# Mutating a minibinder against a DNA repair methyltransferase

The target was methylated-DNA--protein-cysteine methyltransferase from Halobacteriales.

Target sequence: MEPAGIYARAIDYLDRYVQVGLAGDRIIAVSFPETPANDAATDHPLLDRLEAYFEGEPVSFESETVALTMATDHRDVLETLRSVPYGEGITVEALTRMTPGLDPDAEADVRLVRSALAENPVPLVVPDHRVRDGPSGAPPGVEQKLRSIEGLA

Starting minibinder sequence: SKEKMYEKAYKLLEWIFETQGKALGLSVSNGKISEINKKVIAAFISVFEKEGLDAERIKKIAEELVEKYN

In silico complex, binder last:
């Protein structure tokens, strides 16, 4: 088991790094900085899978262990989103409907879903880019490239 | 070493709180840690305890970082 810490690897397709926060196999955070954290490690099986994804393999991250430490309402949205498969897009309305206890006819619930997407601490692994009309935790340029990889509009 | 493990935990938490503190609901009011902060800190303590790190030491790190970034 690799030690807890920040891990990063350069991704040519992004002209950025993918940077992940890990404690054991638990993923806590994902970002796409232009410059990695100073002492980020570069060797972890998750980074190999991330490289494969950016090379066009239809890698699924649904089985990865993610530690979502935010409030229960945001967590429920992001947990639900994890079931949307590679290459499939949904709407904010559909995600609201899929999330237990939320009603897509309630404006407050739709706003909650949009907030959870915008504040997603683990973009890509929790695939907010598959929500066509919603915001993302990833930078806009990165979000667009994730959609392009998966053949989404 | 264990000191190296705490250094890595500190840098990981520092990055998370700096970039995601608002999304986590972290705040400081008149030097007090909010109830939301206590829940977030407890969740991170649980994560690092599974890595063999001391809960009280992780708690001090997390509380320090909440104040630094809020």
């Amino acid at each position: 088991m690799e030690p807890a810490g920040i891990y990063a690897r350069a991704i040519d397709y992004l002209d950025r790094y993918v940077q992940v926060g890990l404690a054991g196999d638990r993923i806590i955070a994902v970002s796409f900085p232009e410059t990695p954290a100073n002492d980020a490690a570069t060797d972890h099986p998750l980074l190999d899978r991330l490289e494969a994804y950016f090379e066009g393999e239809p890698v699924s991250f649904e089985s990865e262990t993610v530690a979502l430490t935010m409030a229960t309402d945001h967590r429920d949205v992001l947990e639900t989103l994890r079931s949307v498969p590679y290459g499939e897009g949904i709407t904010v309305e559909a995600l609201t409907r899929m999330t237990p206890g939320l009603d897509p006819d309630a404006e407050a619930d739709v706003r909650l879903v949009r907030s959870a997407l915008a504040e997603n601490p683990v973009p890509l692994v929790v695939p907010d880019h598959r929500v066509r009309d919603g915001p993302s935790g990833a930078p806009p340029g990165v979000e667009q490239k994730l959609r392009s990889i998966e053949g989404l509009a | 070493s264990k000191e190296k493990m705490y250094e890595k935990a500190y840098k990981l938490l520092e990055w998370i709180f700096e970039t995601q503190g608002k999304a986590l609901g972290l705040s400081v009011s008149n030097g007090k840690i909010s109830e939301i902060n206590k829940k977030v800190i407890a969740a991170f303590i649980s994560v690092f305890e599974k890595e063999g790190l001391d809960a009280e030491r992780i708690k001090k790190i997390a509380e320090e970082l909440v104040e630094k970034y809020n």

All structures and binding outcomes described here were predicted by computation, and none was tested by experiment.

## 1. Candidate E67F

According to the prediction, the E67F variant bound the target better than the starting design. Position 67, in binder helix 3, made no stable target contact as either glutamate or phenylalanine, so the contacts did not explain the gain. This candidate became the baseline, the design on which further mutations were made and judged.

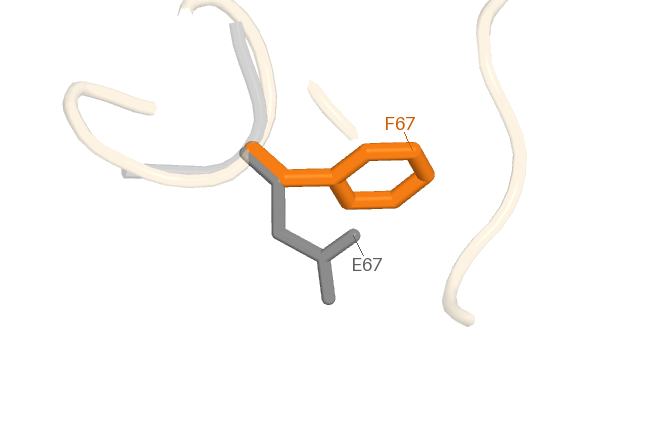
Binder mutation E67F, with the old side chain gray and the new one orange; target residues, blue in close-ups, are too distant to appear. Dashes in these pictures mark polar contacts in a single prediction; the description keeps to bonds found in a majority of the models.

## 2. Candidate L12F

The model suggested that L12F left affinity far lower than before. L12, in binder helix 1, had rested against target strand residues G5, I6 and G21. With phenylalanine, no reliable bound arrangement emerged. Glycines let a helix approach a sheet closely, and that tight space probably could not accommodate a rigid ring. Leucine was retained.

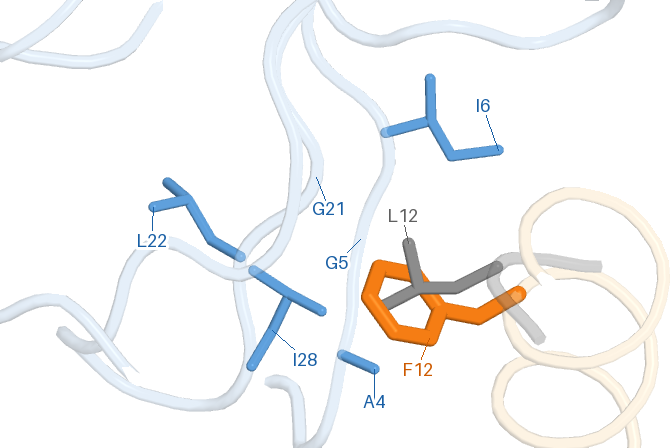
Binder mutation L12F among target residues including G5, I6 and G21.

## 3. Candidate E51K

Against the baseline, E51K was predicted to make a much poorer binder. E51, in binder helix 2, had touched target A23, hydrogen-bonded to the G24 backbone and formed a salt bridge with R26. The lysine variant could not be placed confidently and was discarded. A positive charge beside the target's arginine was a likely source of repulsion.

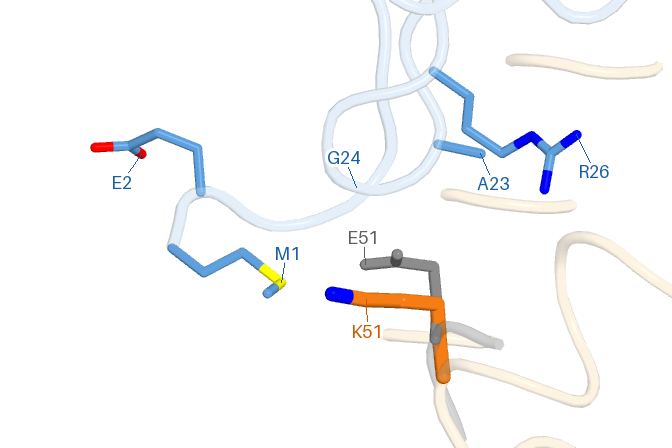
Binder mutation E51K near target M1, E2, A23, G24 and R26.

## 4. Candidate F44L

With F44L in place, the binder was expected to bind worse. The ring of F44, in binder helix 2, had spanned target I28 on a strand and T69 in a loop, whereas leucine only grazed T69. The smaller side chain apparently left too little packing in this setting, and the baseline kept F44.

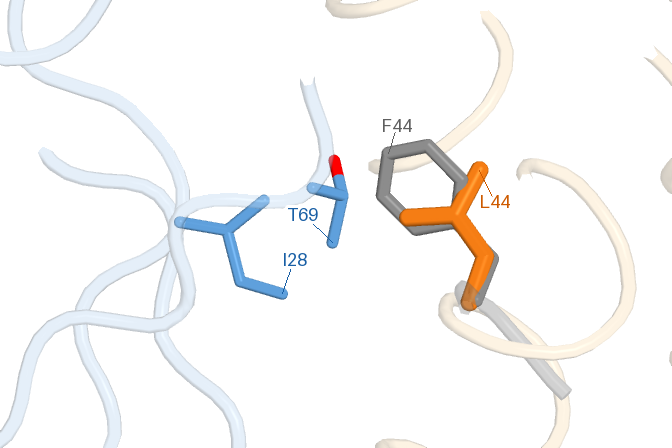
Binder mutation F44L beside target I28 and T69.

## 5. Candidate L12V/I36L

L12V/I36L was a large loss for predicted binding. Binder L12 had fitted against target G5, I6 and G21, while I36, in binder helix 2, had only brushed target A71. The candidate gave no dependable complex and was dropped. A short, branched valine may have failed to reach the sheet, although neither mutation was tested alone.

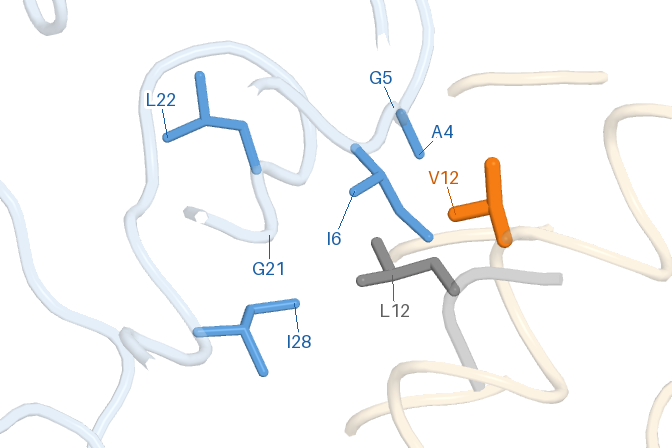
Binder mutation L12V facing target residues including G5, I6 and G21.

## 6. Candidate I36W

The I36W variant came out about level with the baseline in predicted affinity. Tryptophan lay against target M70 and A71, where isoleucine had scarcely reached A71. However, binder L24 lost target M70, and binder F44 lost target I28. The added packing seemed to be offset by these losses, and I36 stayed.

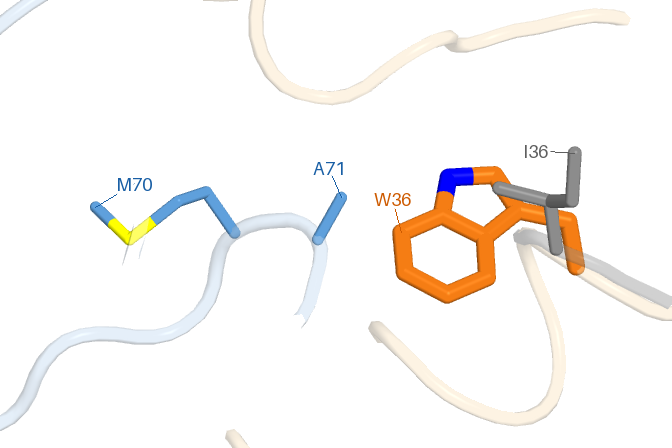
Binder mutation I36W next to target M70 and A71.

## 7. Candidate Y10K/K50N

The prediction had Y10K/K50N binding worse than the baseline. Position 10, in binder helix 1, had no lasting target contact in either form. In helix 2, K50 had lain along target R26, which the shorter asparagine hardly reached, and the backbone hydrogen bond between binder V47 and that arginine disappeared. A looser hold on R26 was one possible cause, but an effect of Y10K on the binder's fold could not be excluded. Neither mutation was kept.

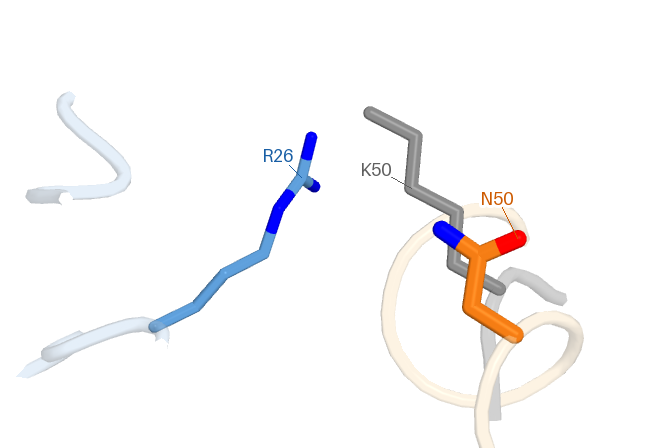
Binder mutation K50N beside target R26.

## 8. Candidate K11W/A23W

The model suggested that K11W/A23W lowered affinity. Both positions lay in binder helix 1. W11 packed against target I6, D39 and A40, where the baseline's lysine had only skimmed I6, and binder W23 met target E119 as alanine had.

Binder M5, K8 and F48 gained contacts with target P3, E2 and A23, respectively, while binder L12, L24 and F44 lost theirs with target G5, M70 and I28. The bulky rings may together have shifted the binder, trading central packing for peripheral contacts. The pair was set aside.

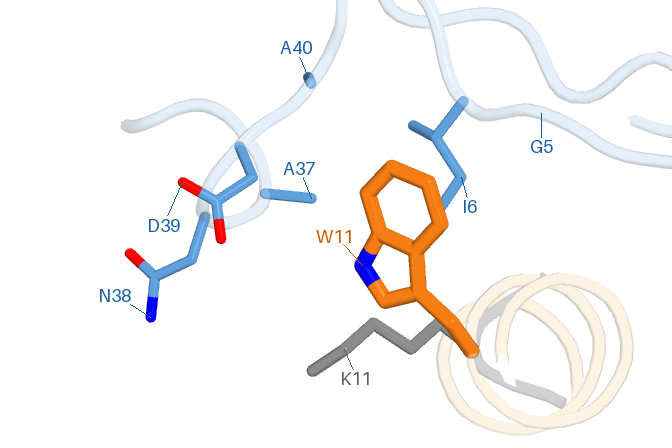
Binder mutation K11W near target residues including I6, D39 and A40.

## 9. Candidate W15F

Relative to the baseline, W15F was predicted to give a far weaker binder. W15, in binder helix 1, had covered target I6, Q19, V20 and A29 across several strands. The phenylalanine variant yielded no trustworthy binding geometry. Aromatic character alone appeared insufficient, probably because this surface needed the breadth of the indole ring. W15 remained.

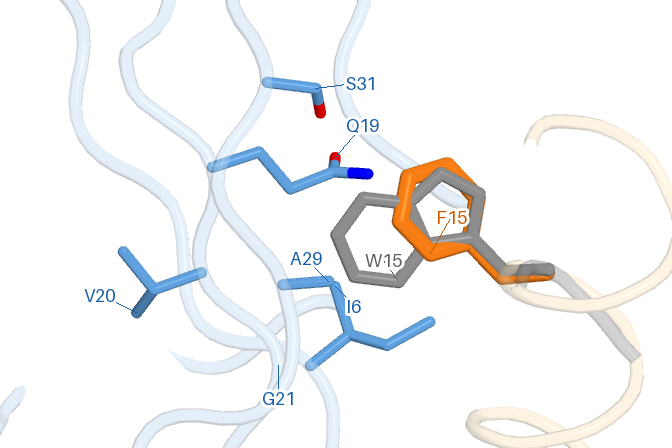
Binder mutation W15F over target I6, Q19, V20, G21, A29 and S31.

## 10. Candidate L53F

With L53F in place, the binder was expected to bind far better. Leucine, in a binder loop, had made no persistent target contact, but phenylalanine reached target P3 and A4. Aromatic rings pack well against proline, and this contact may have secured the target's N-terminal segment.

Consistent with that reading, binder M5 and K8 gained packing against target P3 and E2. Binder F48 also reached target I28, although binder E51 lost its hydrogen bond to the target G24 backbone. L53F joined E67F in the baseline.

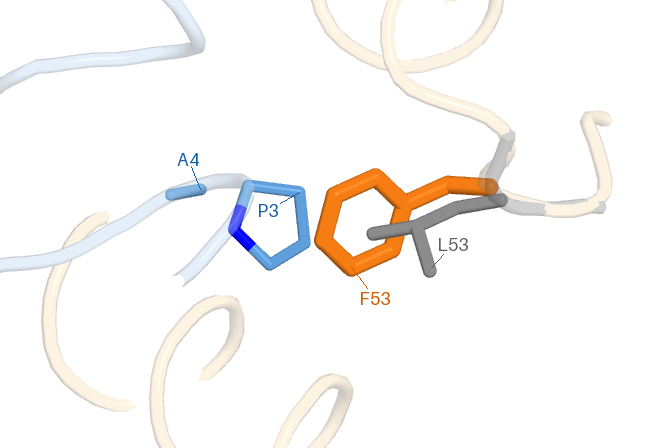
Binder mutation L53F beside target P3 and A4.

## 11. Candidate K32E/N37S

K32E/N37S was a gain for predicted binding. Neither binder position, 32 in a loop or 37 in helix 2, consistently touched the target before or after. Target A71 even lost its backbone hydrogen bond with binder L24 and its packing with binder V40. The contacts did not account for the gain, and the mutations' effects could not be separated. Both entered the baseline.

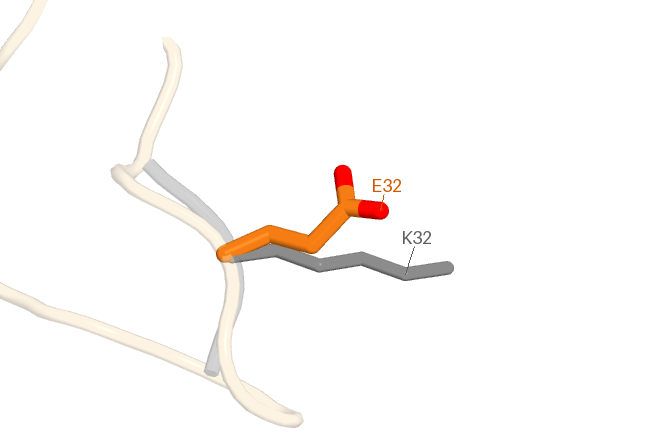
Binder mutation K32E, with no target residue near enough to be drawn.

## 12. Candidate A23N

The A23N variant roughly matched the baseline in predicted affinity. In binder helix 1, asparagine rested against E119 of a target helix just as alanine had. The polar amide apparently added nothing useful, and alanine was kept.

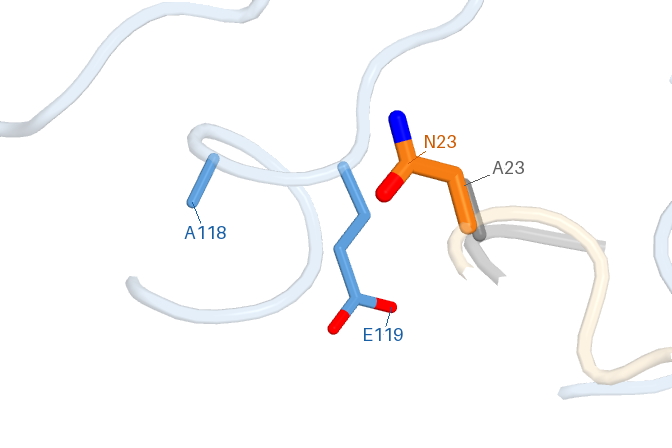
Binder mutation A23N near target A118 and E119.

## 13. Candidate E51Q

According to the prediction, E51Q bound about as well as the baseline. Glutamine preserved the packing against target P3, A23 and G24 but gave up the salt bridge to target R26, which also lost its contacts with binder V47 and K50. A negative charge therefore seemed dispensable in this baseline when the side chain kept its shape. The mutation was not adopted.

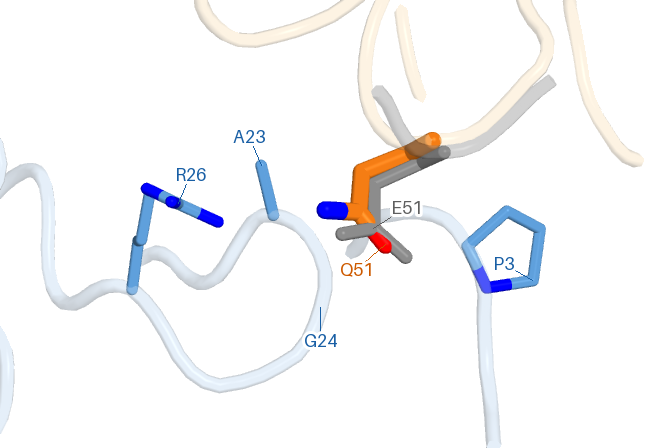
Binder mutation E51Q among target P3, A23, G24 and R26.

## 14. Candidate F44Y

The model suggested that F44Y left affinity about where it was. Tyrosine lost target I28 but stayed against T69 and hydrogen-bonded to it, while binder V40 regained target A71. These changes may have balanced, and the baseline was unchanged.

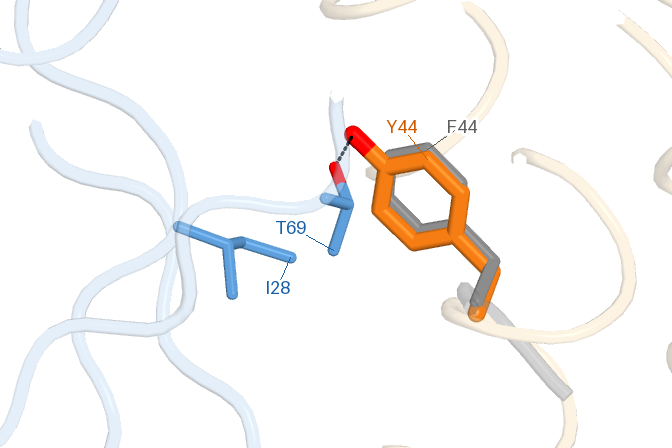
Binder mutation F44Y beside target I28 and T69.

## 15. Candidate F44W

Against the baseline, F44W was predicted to make a poorer binder. Like tyrosine, tryptophan packed against and hydrogen-bonded to target T69 while losing I28. The contacts thus did not explain the different outcomes, though the larger ring may have fitted less comfortably. It was rejected.

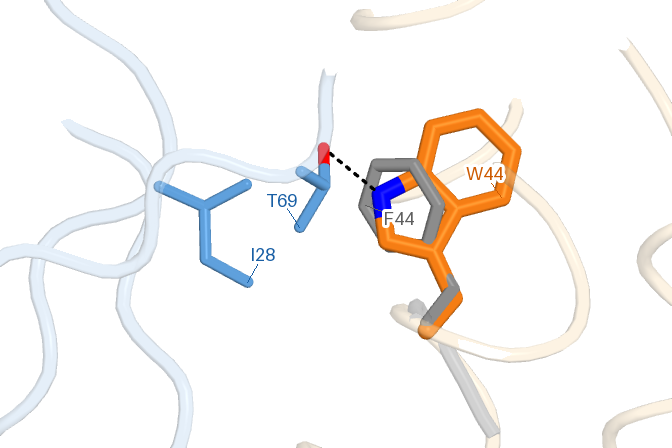
Binder mutation F44W next to target I28 and T69.

## 16. Candidate M5V/E51K

With M5V/E51K in place, weaker binding was expected. In binder helix 1, V5 touched target M1, whereas methionine had touched P3. Binder K51 formed salt bridges with target E2 and D25 and a backbone hydrogen bond with E2, but sat close to the positive R26 that glutamate had paired with.

Binder V47 and K50 lost target R26, and binder F53 lost target P3. New packing by binder Y6, L12 and F48 apparently did not compensate. Charge repulsion fitted both the earlier E51K result and the tolerance of E51Q, although M5V may also have contributed. Neither was kept.

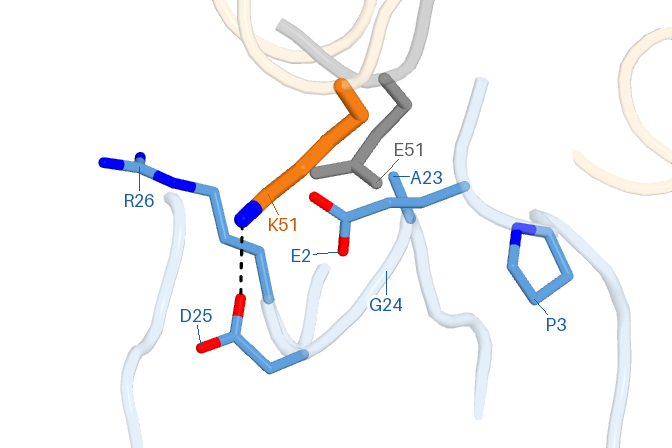
Binder mutation E51K among target E2, P3, A23, G24, D25 and R26.

## 17. Candidate F44L

F44L, made on the current baseline, was roughly neutral for predicted binding. Leucine lost target I28 but packed against T69. Binder I16 also lost target A29, and binder Q20 lost its hydrogen bond to the target P121 backbone. Fuller contact with T69 than in candidate 4 may have made leucine tolerable, illustrating how a mutation's effect can depend on the surrounding sequence. F44 was retained.

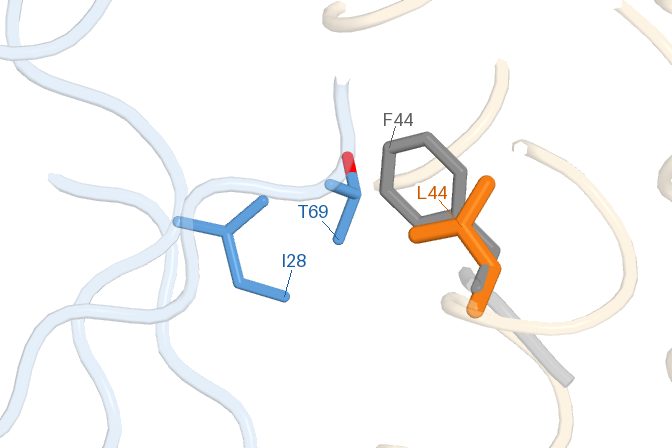
Binder mutation F44L with target I28 and T69.

## The final design and what the target favored

The best design was candidate 11, carrying K32E/N37S/L53F/E67F, and it was predicted to bind far better than the start.

Final sequence: SKEKMYEKAYKLLEWIFETQGKALGLSVSNGEISEISKKVIAAFISVFEKEGFDAERIKKIAEELVFKYN

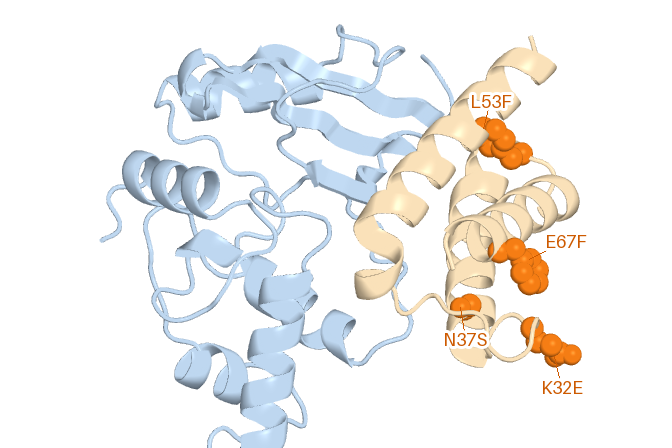
The final complex, with the target pale blue, the binder pale orange and side chains that differ from the start as orange spheres.

The predictions favored a closely fitted hydrophobic face over the target's sheet. Binder W15 supplied a broad ring, L12 fitted over target G5, I6 and G21, and binder I16 and F48 packed around target I28. Phenylalanine at binder position 53 extended this face to target P3 and A4. At binder position 44, facing target T69, nothing tested surpassed phenylalanine, though tyrosine matched it and leucine did so in the later baseline. Near target R26, binder position 51 accepted glutamate or glutamine. E67F and K32E/N37S were favored without stable contacts of their own.

The predictions argued against lysine at binder position 51, a smaller ring at 15, phenylalanine at 12 and tryptophan at 44. Extra tryptophans at the interface edge, at 36 or at 11 and 23 together, displaced existing packing and brought no predicted benefit.